# Editing a minibinder against glutathione S-transferase GstB

The target is glutathione S-transferase GstB from Rhodobacterales.

Target sequence: MTPVLWGRKSSVNVQKVMWMLAEIGRAYERIDAGFTYGQVGTSTFSQMNPNRRVPVWQDGDFSLWESHAILRHLARSNGPVGYDAVADQWMEFVTSTLQPPFISVFYQTVRLPKETRNKDILEQQSDILNAALAVIESRLSTVDWLNGTEFSTAEIAMGPVMHRIFDIDWDRKDVPAIQRWLHRLRDRPAFQNCVMISYDELRGDLNGFTVTS

Starting minibinder: GIREAIAETRATILRQLDAIAKSDNPNAKSVIKYVKSLMKEAEKLKDEDPLALLEKLKAIKNDTQSQDV

Modelled complex:
């Protein structure tokens, strides 16, 4: 039975899993879920993930939620994507420190229509996001890869988020080490195919989103 | 029936908004304003196309539950 990844491809968390699967050469089918695609409210989906969020990895009778847990599950000894304690440390940094202010900035610049945005929140959250970037910039100023040695699950967890951080229009400080690191990721075919995907469907100003008549 | 599904879906969205209002989410006010405007627009279908109203409310519910980007 072919494994199934549940989630819309415009989700950064789904993109992490899509990219991991491509890098390790694992076949799967993807089913749109979340946002206006639905599925997350069905009893079938909620039995797999009680939080009703994407991504969900389904491999026969086994199911797993939390994108970073799925990445750890897919990581293999001697595989093309490394995994160690330092990589895991950076995966935790993404969850605890990078993604929360990024989500706020994304909401105030892309997700929400202009009339519902808040300039003071954008400024506050931009300061927090730039502080998180400074920590990453310092690390990447001295090493090629976040764990210090190799391309790893740290890249998989951080890359999709960082691609968006660079792609949206906000007051980002100059971070040349991150920029060089991101350029190397953007040169990978798997990153191009799995991460460099339109998120126009998420733009509040482009639609009365999903509510079509 | 469809009237009960509409009421249940509306109630679910309102509970989601209450949870957002009580959370530490810095975007809470902006999100609540946006979701309420979508609900108001969808409710215009109440008498003319209640099935379409239900589908729009389900989409709003799904979006409100999702916090990912």
């Amino acid at each position: 039975m072919t494994p199934v990844l549940w989630g819309r491809k415009s989700s950064v968390n789904v993109q992490k899993v899509m990219w991991m699967l491509a890098e390790i050469g694992r076949a799967y089918e993807r089913i749109d879920a979340g946002f206006t695609y639905g599925q997350v409210g069905t009893s079938t989906f909620s039995q797999m993930n009680p939080n009703r969020r994407v991504p969900v990895w389904q491999d026969g009778d086994f199911s797993l939620w939390e994108s970073h847990a799925i990445l750890r599950h897919l990581a293999r000894s001697n595989g093309p994507v490394g995994y160690d304690a330092v990589a895991d440390q950076w995966m935790e940094f993404v969850t605890s420190t990078l993604q929360p202010p990024f989500i706020s900035v994304f909401y105030q610049t892309v997700r929400l229509p202009k009339e519902t945005r808040n300039k003071d929140i954008l400024e506050q959250q931009s300061d927090i996001l730039n502080a998180a970037l400074a920590v990453i910039e310092s690390r990447l100023s001295t090493v090629d890869w976040l764990n210090g040695t190799e391309f790893s699950t740290a890249e998989i967890a951080m890359g999709p988020v960082m691609h968006r951080i660079f792609d949206i229009d906000w007051d980002r400080k100059d971070v040349p080490a991150i920029q060089r690191w991101l350029h190397r990721l953007r040169d990978r075919p798997a990153f191009q195919n799995c991460v460099m995907i339109s998120y126009d469907e998420l733009r509040g100003d482009l639609n009365g989103f999903t509510v079509t008549s | 029936g469809i009237r009960e599904a509409i009421a249940e879906t509306r109630a679910t969205i309102l509970r989601q908004l209450d949870a957002i209002a009580k959370s530490d989410n810095p975007n809470a006010k902006s999100v609540i304003k946006y979701v309420k405007s979508l609900m108001k627009e969808a409710e215009k279908l109440k008498d003319e196309d209640p099935l379409a109203l239900l589908e729009k409310l389900k989409a709003i519910k799904n979006d409100t539950q999702s916090q990912d980007v």

All structures and binding effects described here are computed predictions, and none has been measured.

## 1. N27S+L38F+V69Y

Predicted binding is much weaker with N27S+L38F+V69Y than with the starting design, which is the initial reference. There, binder Asn27 hydrogen-bonds to target Ser104 and Gln108, and Leu38 rests on target Phe209. The binder's terminal Val69 pairs its backbone with target Val12 and nestles among Phe102, Ile103, Phe106 and Tyr107. Tyrosine may crowd that hydrophobic pocket, but the variant cannot be placed reliably, and no single edit can be blamed.

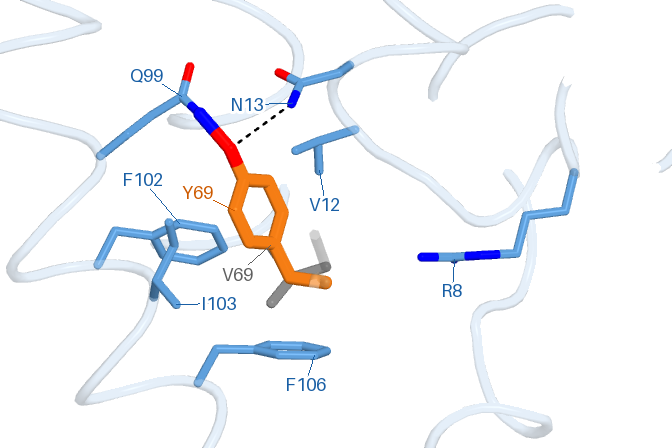
V69Y near target Val12, Phe102, Ile103 and Phe106, with the old side chain gray, the new one orange and target residues blue. Only one of the repeated predictions is pictured each time, with dashes for its possible hydrogen bonds; the text follows the consensus of the predictions, so the two can differ.

## 2. L53R

L53R underperforms badly in silico. Binder Leu53, in helix 3, has no consistent contact with the target, yet swapping it for a charged side chain leaves the binding mode uncertain. The contacts do not explain this loss.

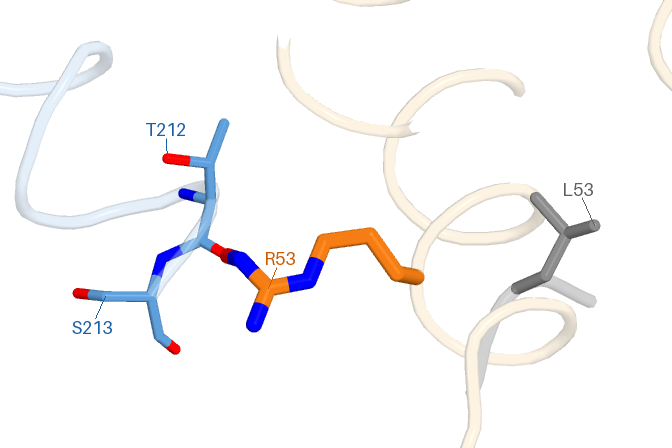
L53R with target Thr212 and Ser213.

## 3. N27D

N27D is predicted to be strongly deleterious. This helix 2 edit keeps the side chain's size but puts a negative charge beside target Ser104 and Gln108. Losing the amide's hydrogen-bond donor might matter in this particular background, though there is no dependable model of the complex to check.

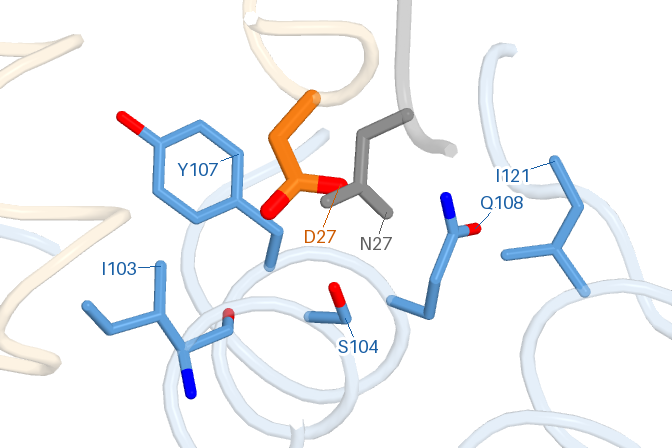
N27D laid onto the earlier design's pose, near target Ser104, Tyr107 and Gln108.

## 4. S30Q+Y34W+N62F

By the model, S30Q+Y34W+N62F is far less likely to bind. In the reference, binder Ser30 hydrogen-bonds to the backbone of target Thr116, while Tyr34 lies against the target loop at Leu112, Pro113 and Thr116. Binder Asn62 only grazes target Phe35 and Gly38. Every edit adds bulk, so crowding is plausible, but the new contacts are unresolved.

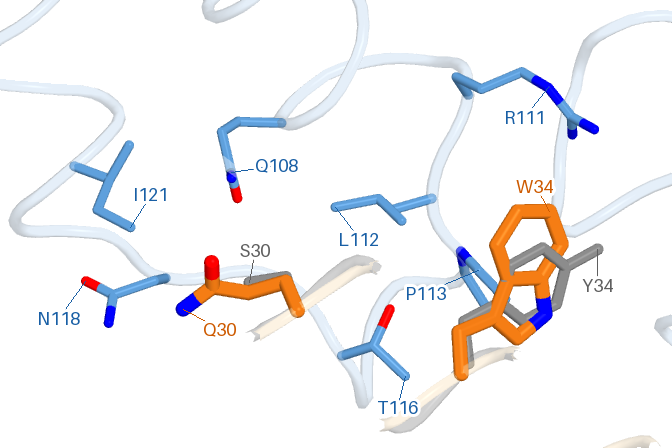
Y34W and S30Q beside target Leu112, Pro113 and Thr116.

## 5. V31L+Y34V+S66E

V31L+Y34V+S66E gives much weaker predicted binding, with no trustworthy placement. Binder Val31 originally touches target Tyr107, and Ser66 skims target Arg8, Phe35 and Tyr107. A small valine at binder position 34 probably cannot cover the target loop as an aromatic ring does, although the other edits could also be responsible.

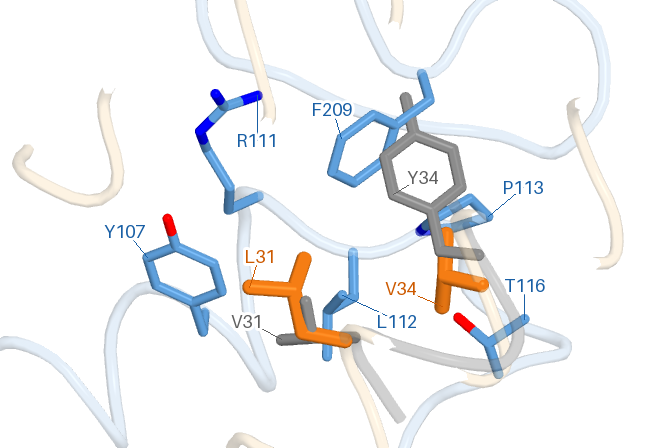
Y34V and V31L near target Tyr107, Leu112, Pro113 and Thr116.

## 6. S30N+S66D

S30N+S66D falls far below the reference in silico, and its orientation is uncertain. Both edits replace a compact serine. Asparagine may not fit where binder Ser30 meets the backbone of target Thr116, while aspartate adds charge at a marginal contact. Their effects cannot be separated.

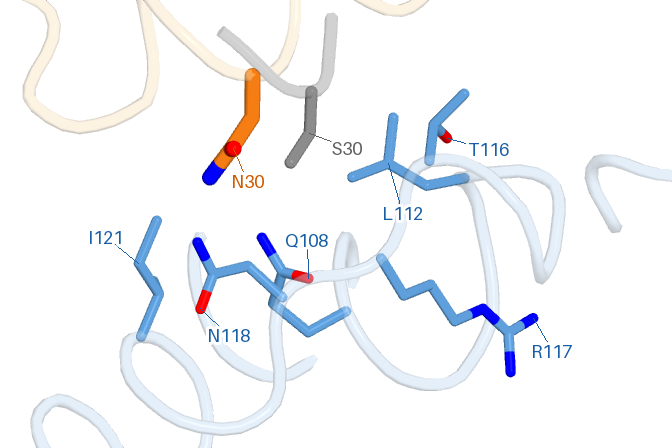
S30N with target Gln108, Thr116 and Asn118.

## 7. N27D+L53R+K56Y

Predicted binding is stronger with N27D+L53R+K56Y, which becomes the reference. Binder Asp27 keeps the hydrogen bonds to target Ser104 and Gln108, and Arg53 still lacks a steady partner. In helix 3, Lys56 only brushed target Thr212, whereas Tyr56 hydrogen-bonds to the backbone of target Gly208 and leans on Phe209 and Val211.

The tyrosine is a tempting explanation, but it is never tested alone. N27D and L53R each fare very poorly by themselves, so single-edit results need not carry over to combinations.

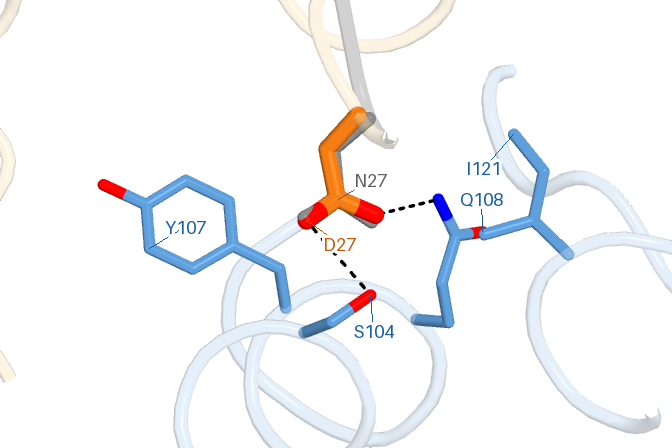
N27D beside target Ser104, Tyr107, Gln108 and Ile121.

## 8. S30D

S30D makes binding much less likely, by the model. In the new reference, binder Ser30 hydrogen-bonds to target Gln108 as well as the Thr116 backbone. The variant has no reliable pose, but a larger, charged group that cannot donate a hydrogen bond probably suits this spot poorly. A need for small size would also fit variants 4 and 6.

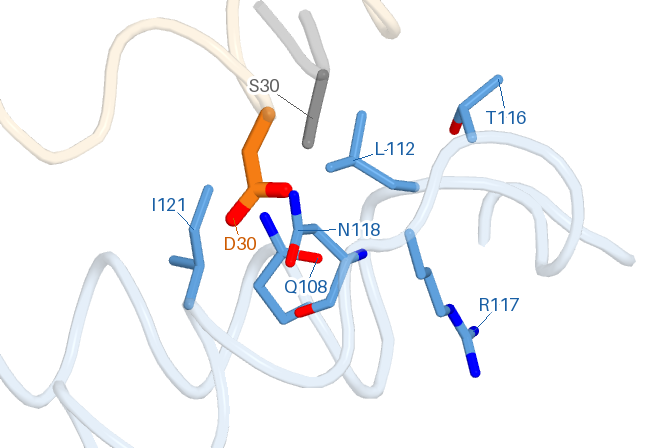
S30D laid onto the earlier design's pose, near target Gln108 and Thr116.

## 9. Y56K+N62D+Q65L

Y56K+N62D+Q65L is predicted to be roughly neutral, so the reference stays. Binder Lys56 still reaches target Phe209 but gives up Gly208 and Val211. Meanwhile, faint contacts become firmer: binder Asp62 meets target Gly38, and Leu65 meets target Val40 and Arg52. Gains may offset losses, or Tyr56 may matter less than its contacts suggest.

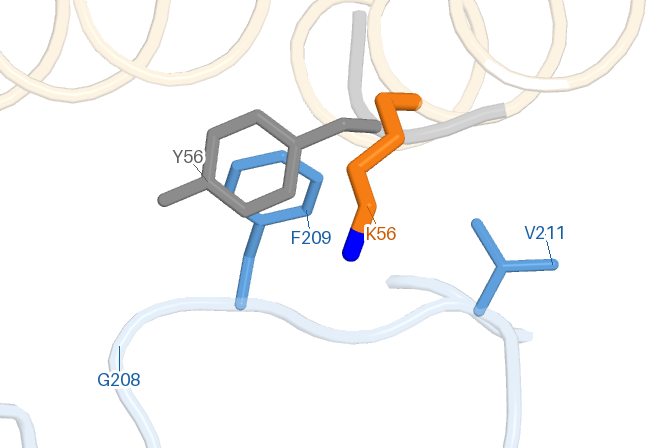
Y56K with target Gly208, Phe209 and Val211.

## 10. D27Q

With D27Q, predicted binding is far weaker. Binder Gln27 retains the hydrogen bonds to target Ser104 and Gln108 and adds packing against Tyr107 and Gln108. Binder Asn62 and Ser66 also gain contacts, but Pro26 leaves target Gln125. The longer side chain may displace the start of helix 2, though the contacts hardly account for so large a drop.

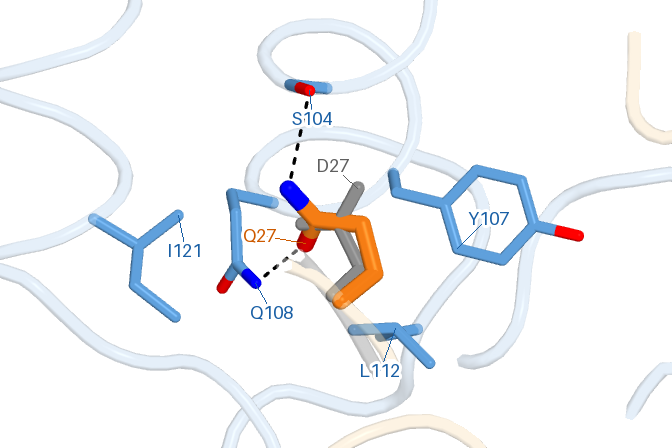
D27Q near target Ser104, Tyr107 and Gln108.

## 11. L38E

L38E outperforms the reference in silico and is carried forward. Glu38, in binder helix 2, lies against target Phe209 as leucine did. The gain may be indirect: binder Tyr34 now hydrogen-bonds to target Arg111 and touches both it and Phe209, although Tyr56 loses target Val211. A negative charge may also suit this arginine-bearing surface, but no salt bridge from Glu38 appears.

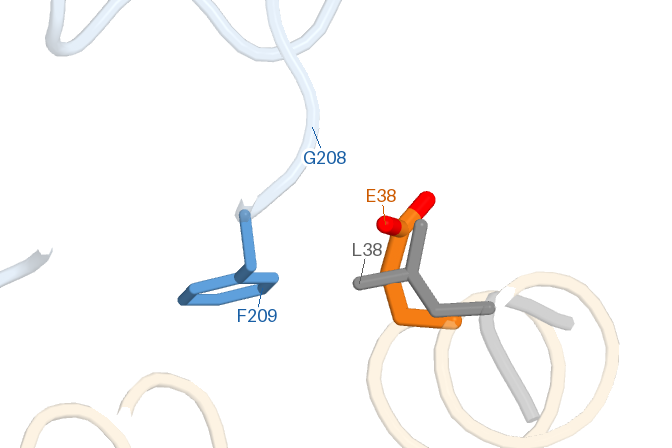
L38E beside target Gly208 and Phe209.

## 12. I60F+T64F

I60F+T64F is predicted to be beneficial and becomes the reference. Binder position 60 switches from target Phe209 to Tyr107 and Arg111. Position 64, previously without a steady partner, now sits against target Tyr107 and hydrogen-bonds to it through the binder backbone.

Elsewhere on helix 3, Tyr56 trades target Thr210 for Phe35 and Thr36, and Ala59 reaches Phe35, while binder Tyr34 releases target Arg111. The new rings plausibly complement the flat groups of tyrosine and arginine, but neither edit can take the credit alone.

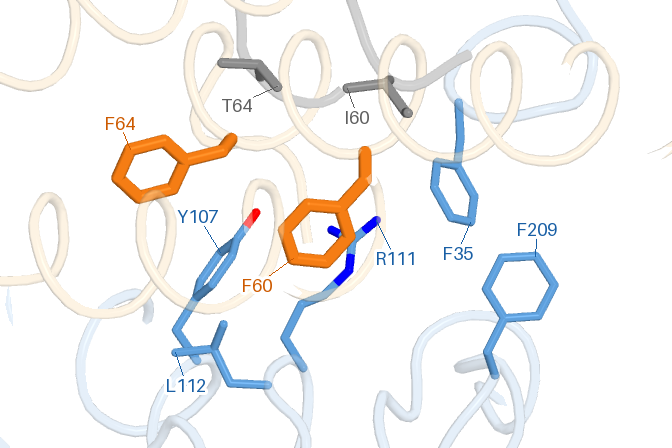
I60F and T64F with target Phe35, Tyr107, Arg111 and Phe209.

## 13. V69F

V69F leaves predicted binding about the same and is not kept. Binder Phe69 preserves the backbone pairing with target Val12 and stays among Phe102, Ile103 and Phe106, adding packing with Val12 and Gln99 but losing Tyr107. Binder helix 2 also sheds contacts with target Tyr107 and Thr116. The pocket apparently accepts a ring, so size alone is a poor explanation for variant 1.

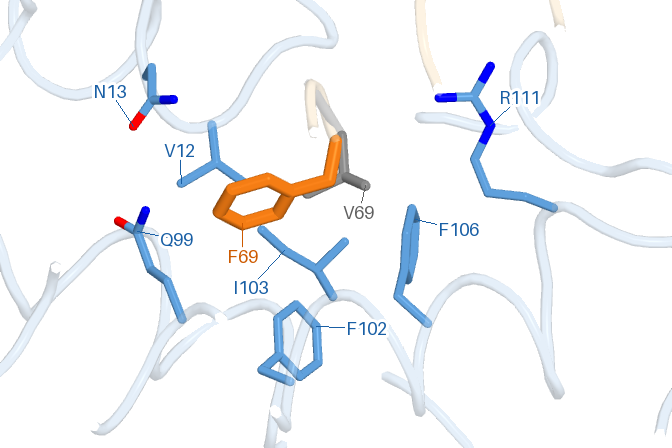
V69F among target Val12, Gln99, Phe102, Ile103 and Phe106.

## 14. F64V

F64V underperforms in silico. Binder Val64 still touches target Tyr107, but the backbone hydrogen bond disappears. Binder Val31 also loses target Tyr107, and Gln67 loses target Ile103. This isolated edit suggests that the phenyl ring helps seat the end of helix 3 better than a small, β-branched side chain.

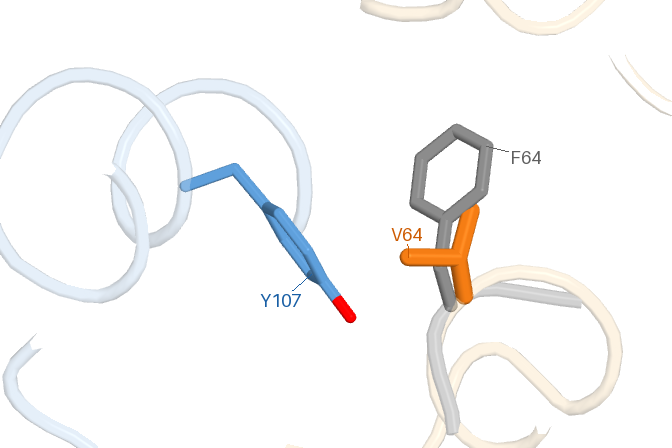
F64V beside target Tyr107.

## 15. V31I+R53Q+F64Y

The model makes V31I+R53Q+F64Y much less likely to bind. Binder Ile31 keeps its contact with target Tyr107. Tyr64 gains packing and a hydrogen bond with target Arg111 but loses its backbone bond to Tyr107. Binder Arg53 by now rests on target Phe209, a contact Gln53 lacks, and binder Tyr56 and Ala59 come away from the target's Phe35 loop. Helix 3 may have shifted unfavorably, through any of these edits.

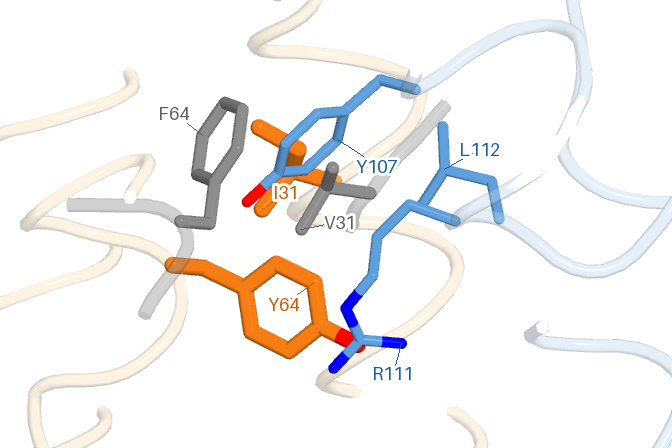
F64Y and V31I near target Tyr107, Arg111 and Leu112.

## 16. D27Q+S66A

D27Q+S66A is predicted to be strongly deleterious. Binder Ala66 touches the target's Arg53 just as serine did, and Gln27 again keeps its hydrogen bonds while adding packing. However, binder Ser30 and Lys33 lose their bonds to the target backbone at Thr116 and Glu115. Together with variant 10, this suggests that extra length at position 27 disturbs neighboring contacts.

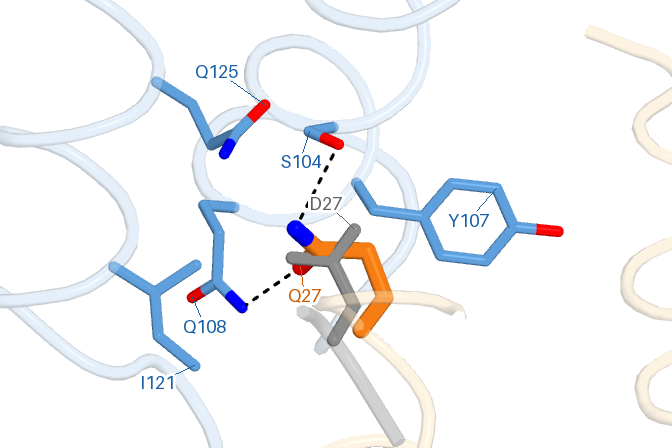
D27Q with target Ser104, Tyr107, Gln108 and Gln125.

## 17. K61L

K61L strengthens predicted binding and is kept. Neither lysine nor leucine at this helix 3 position contacts the target steadily. Nearby, binder Asp63 gains a hydrogen bond to the backbone of target Phe35, while binder Val31 loses target Tyr107. Leucine may help settle the helix, but the contacts offer no direct explanation.

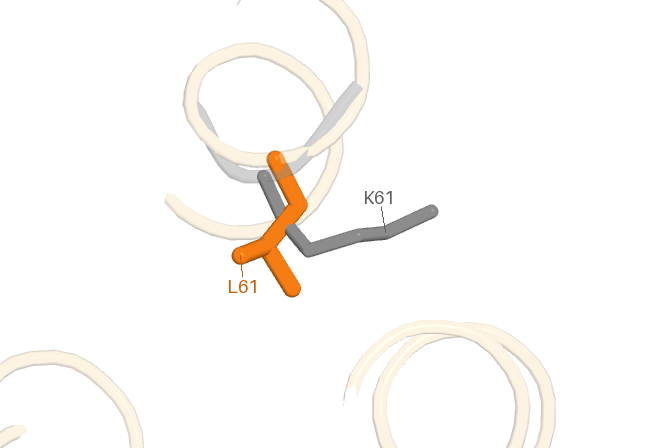
K61L, with no target residue close enough to be drawn.

## The best design and what GstB wants

The best design carries N27D+L38E+L53R+K56Y+I60F+K61L+T64F. Its predicted binding is far stronger than the starting design's, and its interface is modelled with confidence.

Final sequence: GIREAIAETRATILRQLDAIAKSDNPDAKSVIKYVKSEMKEAEKLKDEDPLARLEYLKAFLNDFQSQDV

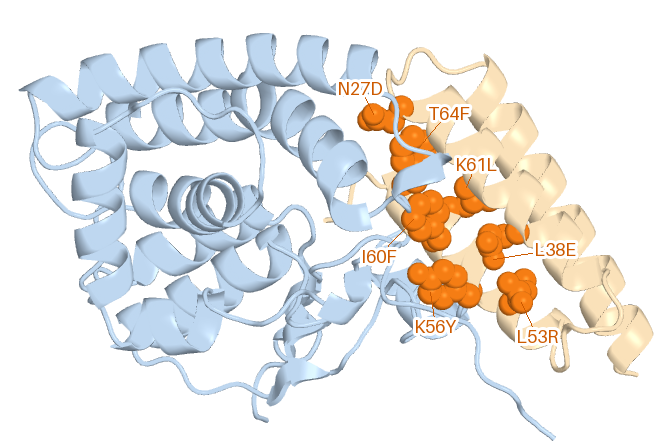
The whole final complex, with the target pale blue, the binder pale orange and side chains that differ from the start as orange spheres.

On binder helix 2, the predictions favor short polar residues: Asp27 for target Ser104 and Gln108, and Ser30 for target Gln108 and Thr116. Asp27 is favored only in designs that also carry binder Arg53. Binder Lys33 and the ring of Tyr34 hold the target loop from Leu112 to Thr116, and glutamate is preferred to leucine at position 38.

On helix 3, they favor phenylalanines at 60 and 64 against target Tyr107, with Phe60 also meeting Arg111, and leucine at the non-contacting position 61. Binder Tyr56 spans target Phe35 and Phe209, though its individual contribution is uncertain. Acidic Asp63 forms salt bridges with target Arg8 and Arg111. In the binder's tail, Asp68 also pairs with target Arg8, and a hydrophobic residue 69 occupies the pocket by target Phe102, Ile103 and Phe106.

The predictions argue against glutamine at binder position 27, aspartate at 30 and valine at 64. Other enlargements at 30, replacements of Tyr34 and tyrosine at 64 or 69 also look risky, though that evidence comes only from combined edits.